User: How can a small helical binder grip a site that offers mostly small side chains, a few aromatic rings, exposed backbone and scattered charges? The target is the ribosome-associated translation inhibitor RaiA from Acetobacteraceae, and the design is a 70-residue minibinder.

Target sequence: MQPKPPTDGDAASRIIVSGHQVDVGDALRAHATEQLEALGRKYFDKAEDATCTFSRTGKGGFGCTIRVHSGRGLYFDGEAEHAAAPGAFAQALEHVAKQLRRRKRELREDKPVNPTRDGVL

Starting binder: SDNYSVAEMAGLFEPAMQSVSPRAERRFARLLRRQQRRDPGFARRVYDALPDLYKEVFRAFLRIYLGPNQ

This is the structural model for those sequences.
Amino acid sequence: MQPKPPTDGDAASRIIVSGHQVDVGDALRAHATEQLEALGRKYFDKAEDATCTFSRTGKGGFGCTIRVHSGRGLYFDGEAEHAAAPGAFAQALEHVAKQLRRRKRELREDKPVNPTRDGVL
Amino acid sequence: SDNYSVAEMAGLFEPAMQSVSPRAERRFARLLRRQQRRDPGFARRVYDALPDLYKEVFRAFLRIYLGPNQ
């Protein structure tokens, strides 16, 4: 894991969908962006940054790598491969979502805060 | 031909998304738009015919190319 997370000093989330040696069409880009925005709304109280990179595998399938950076400085990574690019994205996204669910549960169990919401990421 | 059945259009969408080609995507959009104008329920029936893996991508596709009320 090499790149530092993208930063956005403004209030809005920054979600970047790109292809490594593959052009990503507008529908898949929009789908990935929408799903990552929904993930952020579900788990974060601040804007998140996310990257989603599609690539081809050596046998005609697709890979997808997702990294999410919360406004609280936490990082969550997921990756998957699938014969179809939407499938690779769906599996990579589920890997990230599982990590977020686990981390949110851990925060509630370790230190519930009476006047604040439990499990805020 | 520019007169496709629901099943034919569903079958064209899957390889267009697997190609990830913007050109293939825009060509599919032109075909779908023509059918939708002739039959306002057509795009919904294509959605229903798609495998689940592609349904959410197709919803995003409809929003981009046919507008938010699909």
């Amino acid at each position: 894991m090499q790149p530092k997370p993208p930063t956005d000093g403004d209030a809005a989330s920054r979600i970047i969908v790109s292809g490594h040696q593959v052009d990503v069409g507008d529908a898949l880009r929009a789908h990935a962006t929408e799903q990552l925005e929904a993930l952020g709304r579900k788990y974060f109280d601040k804007a998140e940054d996310a990257t989603c990179t599609f690539s081809r595998t050596g046998k005609g399938g697709f890979g997808c790598t997702i990294r999410v950076h919360s406004g609280r400085g936490l990082y969550f990574d997921g990756e998957a491969e699938h014969a179809a690019a939407p499938g690779a994205f769906a599996q990579a996204l589920e890997h990230v979502a599982k990590q977020l669910r686990r981390r949110k549960r851990e925060l509630r169990e370790d230190k519930p805060v009476n006047p604040t919401r439990d499990g805020v990421l | 031909s520019d007169n496709y059945s629901v099943a034919e259009m569903a079958g064209l969408f899957e390889p267009a998304m697997q190609s990830v080609s913007p050109r293939a995507e825009r060509r599919f959009a032109r075909l779908l738009r023509r059918q939708q104008r002739r039959d306002p329920g057509f795009a919904r029936r294509v959605y229903d015919a798609l495998p689940d893996l592609y349904k959410e991508v197709f919803r995003a596709f409809l929003r981009i190319y046919l507008g938010p009320n699909q």

Expert: It has to fit the nonpolar patches while giving partners to the polar groups it covers. In the starting model, the end of binder helix 1, the following loop and the start of helix 2 lie against target Val22, Asp23, Gly25 to Ala27, Phe62 and Ala84. Binder helix 4 runs along the target helix bearing His31 and Glu34 and also reaches Pro86. All structures and outcomes here are predictions, with no binding measurements behind them.

User: What does the binder replacement p.Gln18Asn do?

Expert: This mutant scores above the starting design and becomes the current lead. Gln18, in helix 1, rests against target Ala84. The shorter Asn keeps that contact, adds target Phe62 and hydrogen bonds to the Ala85 backbone, while binder Ser19 gains a backbone hydrogen bond to target Arg56. Removing a methylene probably positions the amide better.

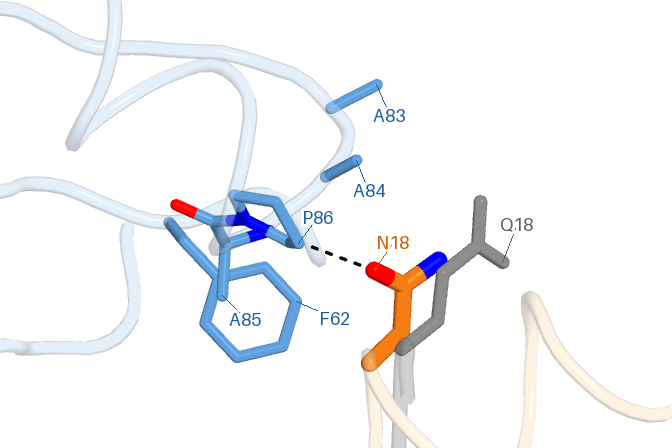
Replacement p.Gln18Asn, with the old side chain gray, the new one orange, and target residues including Phe62, Ala84 and Ala85 blue. In every panel, a dashed line is a polar contact in that particular model; the text goes by what most predictions agree on, which may be fewer bonds.

User: And p.Leu53Tyr, in helix 4?

Expert: It is predicted to be very damaging, so Leu53 stays. Leucine covers target Pro86 and Gly87, whereas tyrosine trades Pro86 for His82. The long, flat ring may fit poorly against the proline.

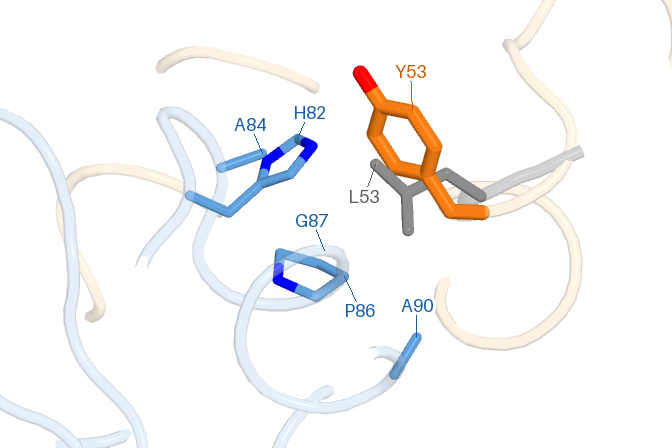
Replacement p.Leu53Tyr beside target His82, Pro86 and Gly87.

User: How does p.Val20Met fare?

Expert: It is expected to enhance affinity and joins Asn18 in the current lead. From the binder loop, Val20 touches target Val22, Val24, Leu28 and Phe62. Methionine retains these and reaches Asp23 and Phe54, although binder Pro22 loses target Gly25. The longer, flexible chain seems to fill this hydrophobic patch more completely.

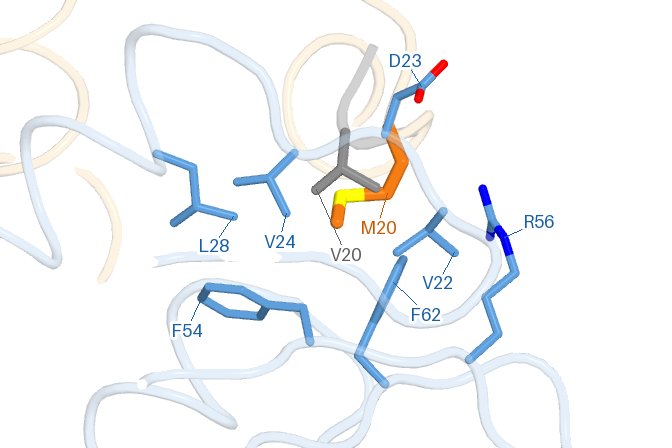
Replacement p.Val20Met among target Val22, Val24, Leu28, Phe54 and Phe62.

User: What about p.Leu53Glu?

Expert: The mutant scores far below the current lead. Like tyrosine, glutamate meets target His82 and Gly87 but leaves Pro86. A carboxylate is presumably a poor substitute for leucine on that nonpolar ring.

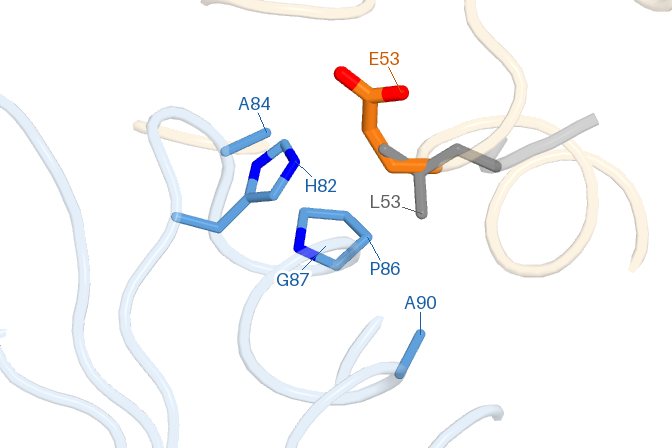
Replacement p.Leu53Glu near target His82, Pro86 and Gly87.

User: And the combination p.Leu53Glu/p.Glu56Ser/p.Ala60Thr?

Expert: It is inferior by the score and is set aside. Glu53 only grazes the target surface that leucine covers, and Ser56, like Glu56, hardly reaches target His31. Further along helix 4, Thr60 keeps alanine's contact with His31, hydrogen bonds to it and adds target Ala30. The penalty is smaller than with p.Leu53Glu alone, but neither companion replacement can be credited separately.

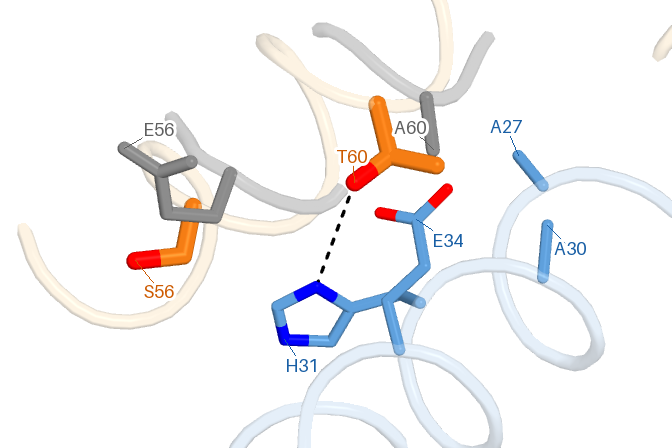
Replacements p.Ala60Thr/p.Glu56Ser facing target Ala30, His31 and Glu34.

User: What happens with p.Asn18Leu?

Expert: It is predicted to destabilize the complex greatly. Leucine still touches target Phe62 and Ala84, but its side chain cannot hydrogen bond to the Ala85 backbone. Binder Ser19 also loses its bond to target Arg56, and binder Pro22 leaves target Asp23. Since the two side chains are similar in size, the amide's polarity probably matters.

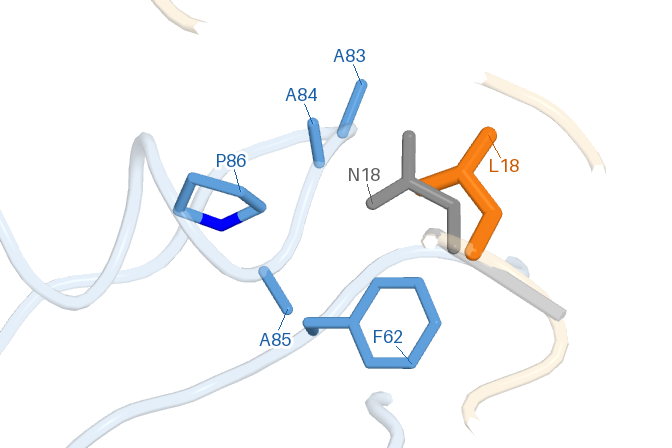
Replacement p.Asn18Leu next to target Phe62, Ala84 and Ala85.

User: How about p.Met20Ile/p.Pro22Ile/p.Tyr65Phe?

Expert: By the score, this mutant is far inferior to the current lead. Ile20 gains target Ala85 but loses Leu28 and Phe54. Ile22, in helix 2, meets target Asp23 as proline does, and Phe65, in helix 4, settles against target Asp26, which tyrosine only skims. The shorter reach at position 20 or the loss of proline's rigidity could be responsible, but their effects cannot be separated.

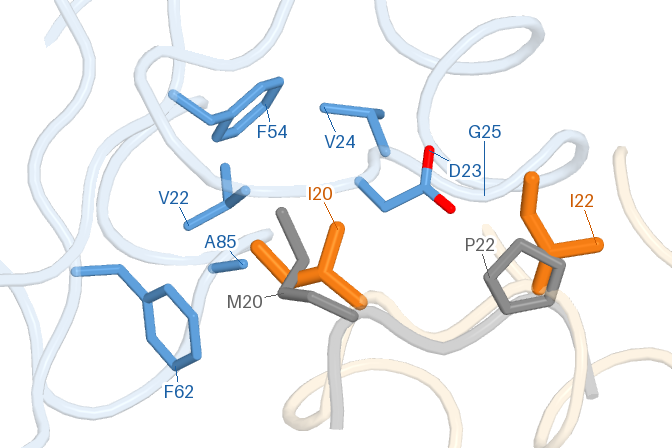
Replacements p.Met20Ile/p.Pro22Ile with target Val22, Asp23, Phe54 and Phe62.

User: What does p.Tyr54Lys do?

Expert: It is expected to reduce affinity sharply. Tyr54, in helix 4, lies against target Pro86, while lysine finds no lasting partner. Aromatic rings pair well with proline, and new contacts from binder Glu14 to target Ala84 and binder Glu25 to target Asp26 apparently cannot compensate.

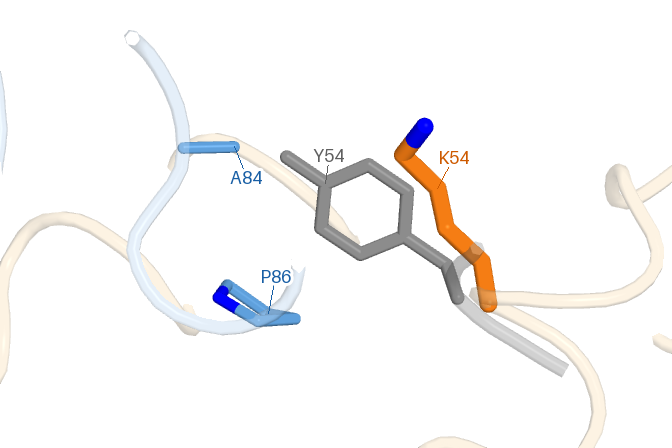
Replacement p.Tyr54Lys beside target Ala84 and Pro86.

User: And p.Glu25Asp, in helix 2?

Expert: This mutant scores below the current lead. Glu25 lies on target Gly25 and hydrogen bonds to the backbone of Asp26 and Ala27, where a target helix begins and exposes its NH groups. Aspartate keeps the charge but loses those bonds and merely brushes Gly25, probably because it is too short.

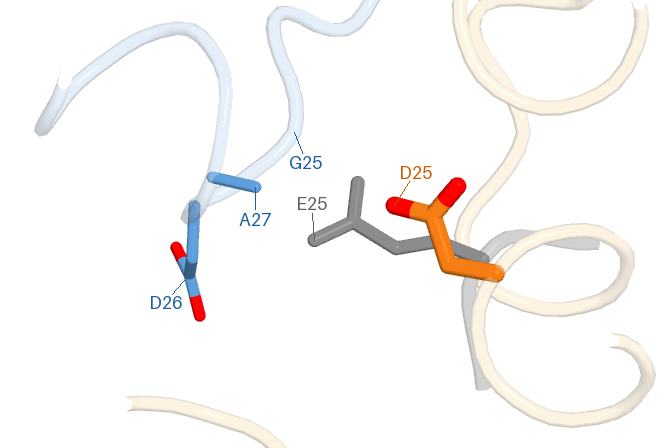
Replacement p.Glu25Asp at target Gly25, Asp26 and Ala27.

User: What about p.Glu25Gln?

Expert: The prediction is a strongly destabilized complex. Glutamine has glutamate's length but holds no stable target contact, which suggests that the helix start favors a negative charge. Binder Met20 also loses target Phe54, and binder Val57 trades target Pro86 for Leu28.

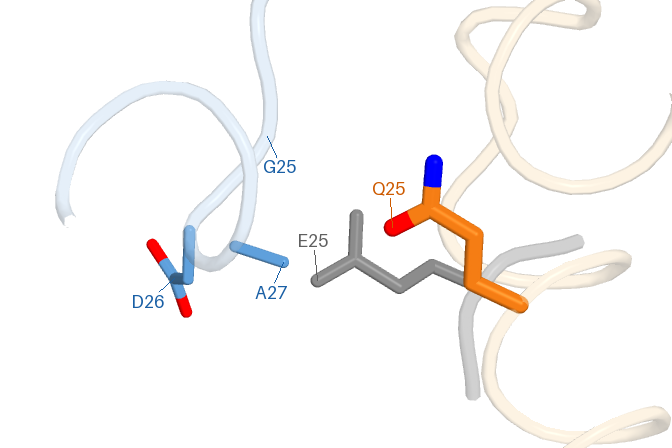
Replacement p.Glu25Gln with target Gly25, Asp26 and Ala27.

User: How does p.Pro22Lys/p.Glu25Tyr/p.Ile64Asn fare?

Expert: It scores far below the current lead. The original residues touch target Asp23, Gly25 and Asp26, respectively, but the mutant cannot be placed reliably on the target, so its contacts explain nothing. Losing the Glu25 hydrogen bonds is a plausible contributor.

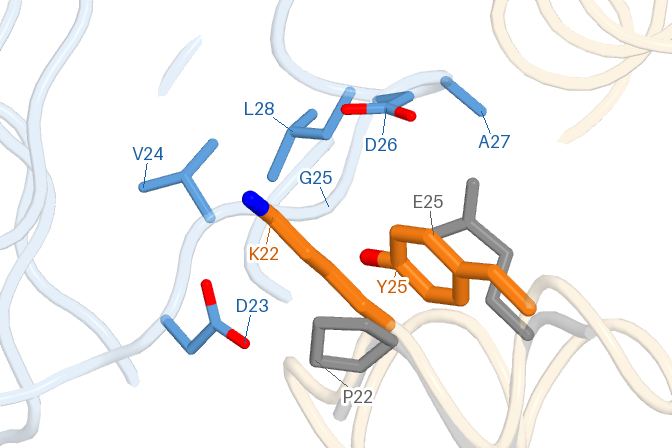
Replacements p.Glu25Tyr/p.Pro22Lys with the target stretch from Asp23 to Leu28.

User: And p.Leu53Met/p.Glu56Arg/p.Ile64Tyr, all in helix 4?

Expert: Together they are predicted to be highly damaging. Arg56 exchanges a marginal contact with target His31 for a hydrogen bond to Gln35, and Tyr64 adds a hydrogen bond to isoleucine's contact with target Asp26. Met53, however, moves from target Pro86 to His82. That echoes the single replacements of Leu53 and may outweigh the new bonds, though this mutant does not isolate it.

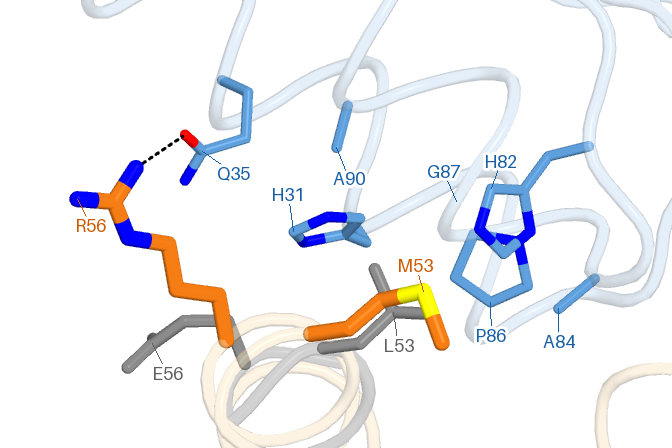
Replacements p.Leu53Met/p.Glu56Arg near target His31, Gln35, His82 and Pro86.

User: What happens with p.Ala60Phe?

Expert: It is expected to reduce affinity. The ring extends alanine's contact with target His31 to Ala30 and Glu34, but the salt bridge between binder Arg63 and target Glu34 disappears. The added bulk may crowd out that pairing.

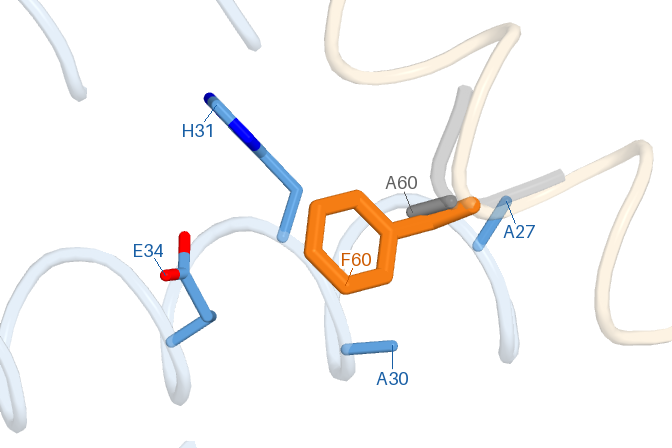
Replacement p.Ala60Phe against target Ala30, His31 and Glu34.

User: How about p.Glu25Leu?

Expert: The mutant is far inferior by the score. Leucine's side chain cannot accept hydrogen bonds from the target backbone at Asp26 and Ala27, and it makes no persistent contact instead. Binder Met20 also loses target Phe54. Taken with aspartate and glutamine, this suggests that position 25 needs both reach and charge.

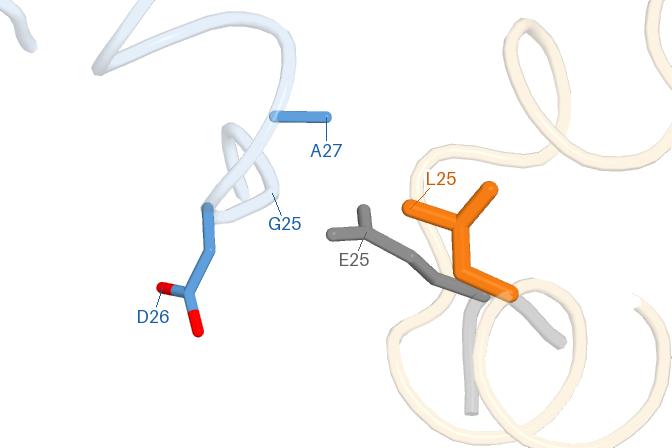
Replacement p.Glu25Leu beside target Gly25, Asp26 and Ala27.

User: What does p.Pro15Ala/p.Leu31Ile/p.Ala60Thr do?

Expert: It is predicted to be advantageous, and all three replacements enter the current lead. Thr60 keeps target His31, adds Ala30 and hydrogen bonds to Glu34. Binder Val57 gains target Ala27, while binder Met20 loses target Leu28. Binder positions 15 and 31, in helices 1 and 2, have no sustained target contact before or after, though they could affect the fold. Threonine offers the most visible explanation, but the gain belongs to the set.

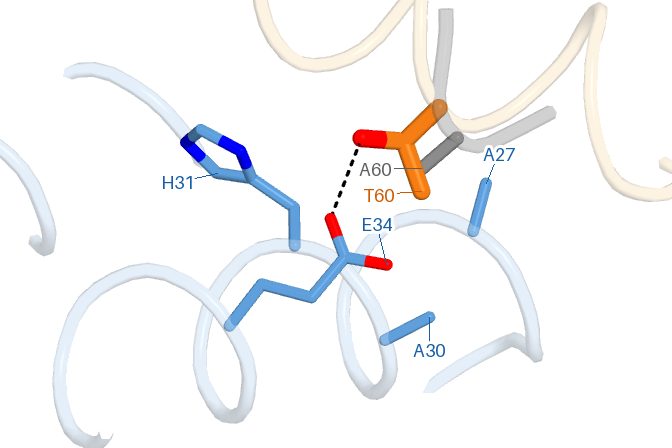
Replacement p.Ala60Thr facing target Ala30, His31 and Glu34.

User: And p.Met20Ala?

Expert: A large reduction in affinity is expected. In the current lead, Met20 touches target Val22, Val24, Phe54, Arg56 and Phe62. Alanine reaches only Val22, probably leaving the patch underfilled. Binder Glu25 also comes close to the like-charged target Asp26.

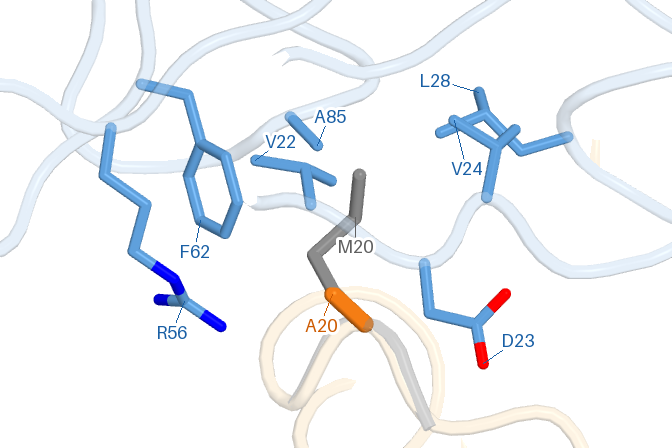
Replacement p.Met20Ala among target Val22, Val24, Arg56 and Phe62.

User: How does p.Asn18Asp/p.Ser19Val/p.Val57Phe fare?

Expert: It scores far below the current lead. Asp18 and Val19 make only glancing contacts, and the hydrogen bonds to target Ala85 and Arg56 vanish. Phe57 keeps valine's contacts with target Ala27, His31 and Pro86 and adds Leu28, but binder Met17 leaves target Ala27 and binder Thr60 loses its bond to target Glu34. Extra packing seemingly fails to repay the lost hydrogen bonds, though no single replacement can be blamed.

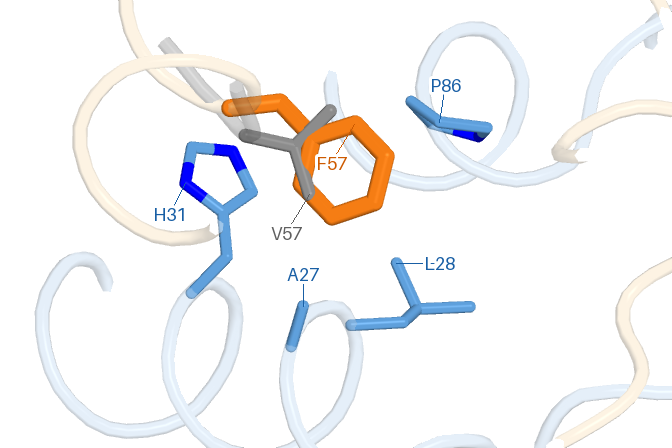
Replacement p.Val57Phe with target Ala27, Leu28, His31 and Pro86.

User: Which design is best overall?

Expert: The one carrying p.Pro15Ala/p.Gln18Asn/p.Val20Met/p.Leu31Ile/p.Ala60Thr. It scores far above the starting design, and its interface is predicted with confidence.

Final binder: SDNYSVAEMAGLFEAAMNSMSPRAERRFARILRRQQRRDPGFARRVYDALPDLYKEVFRTFLRIYLGPNQ

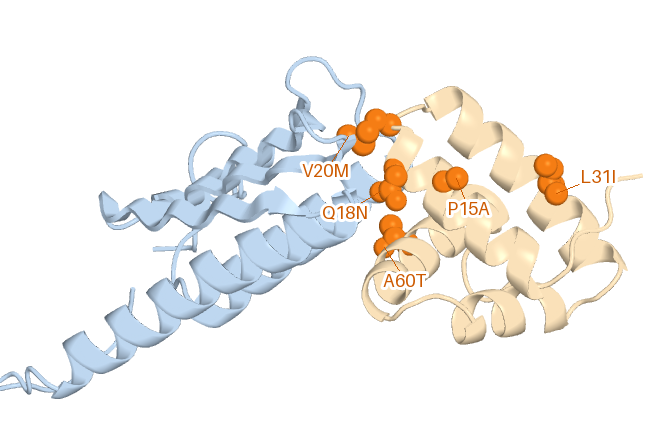
The whole final complex, with the target pale blue, the binder pale orange and the side chains that differ from the start as orange spheres.

User: So what does this target want from a binder?

Expert: The predictions favor well-fitted polar groups against the target backbone: binder Asn18 at target Ala85, and binder Glu25 at target Asp26 and Ala27. They also favor a long, flexible hydrophobic residue, Met20, reaching target Phe54 and Phe62, with binder Leu53 and Tyr54 covering target Pro86. Binder Met17, Val57 and Phe61 surround target Ala27, although none is varied alone. At binder position 60, a small residue such as threonine appears to suit, leaving binder Arg63 paired with target Glu34.

The predictions disfavor leucine at position 18, shortening or neutralizing Glu25, trimming Met20, giving up contact with target Pro86, and a bulky ring at position 60. In these models, new contacts elsewhere do not make up for disturbing those anchors.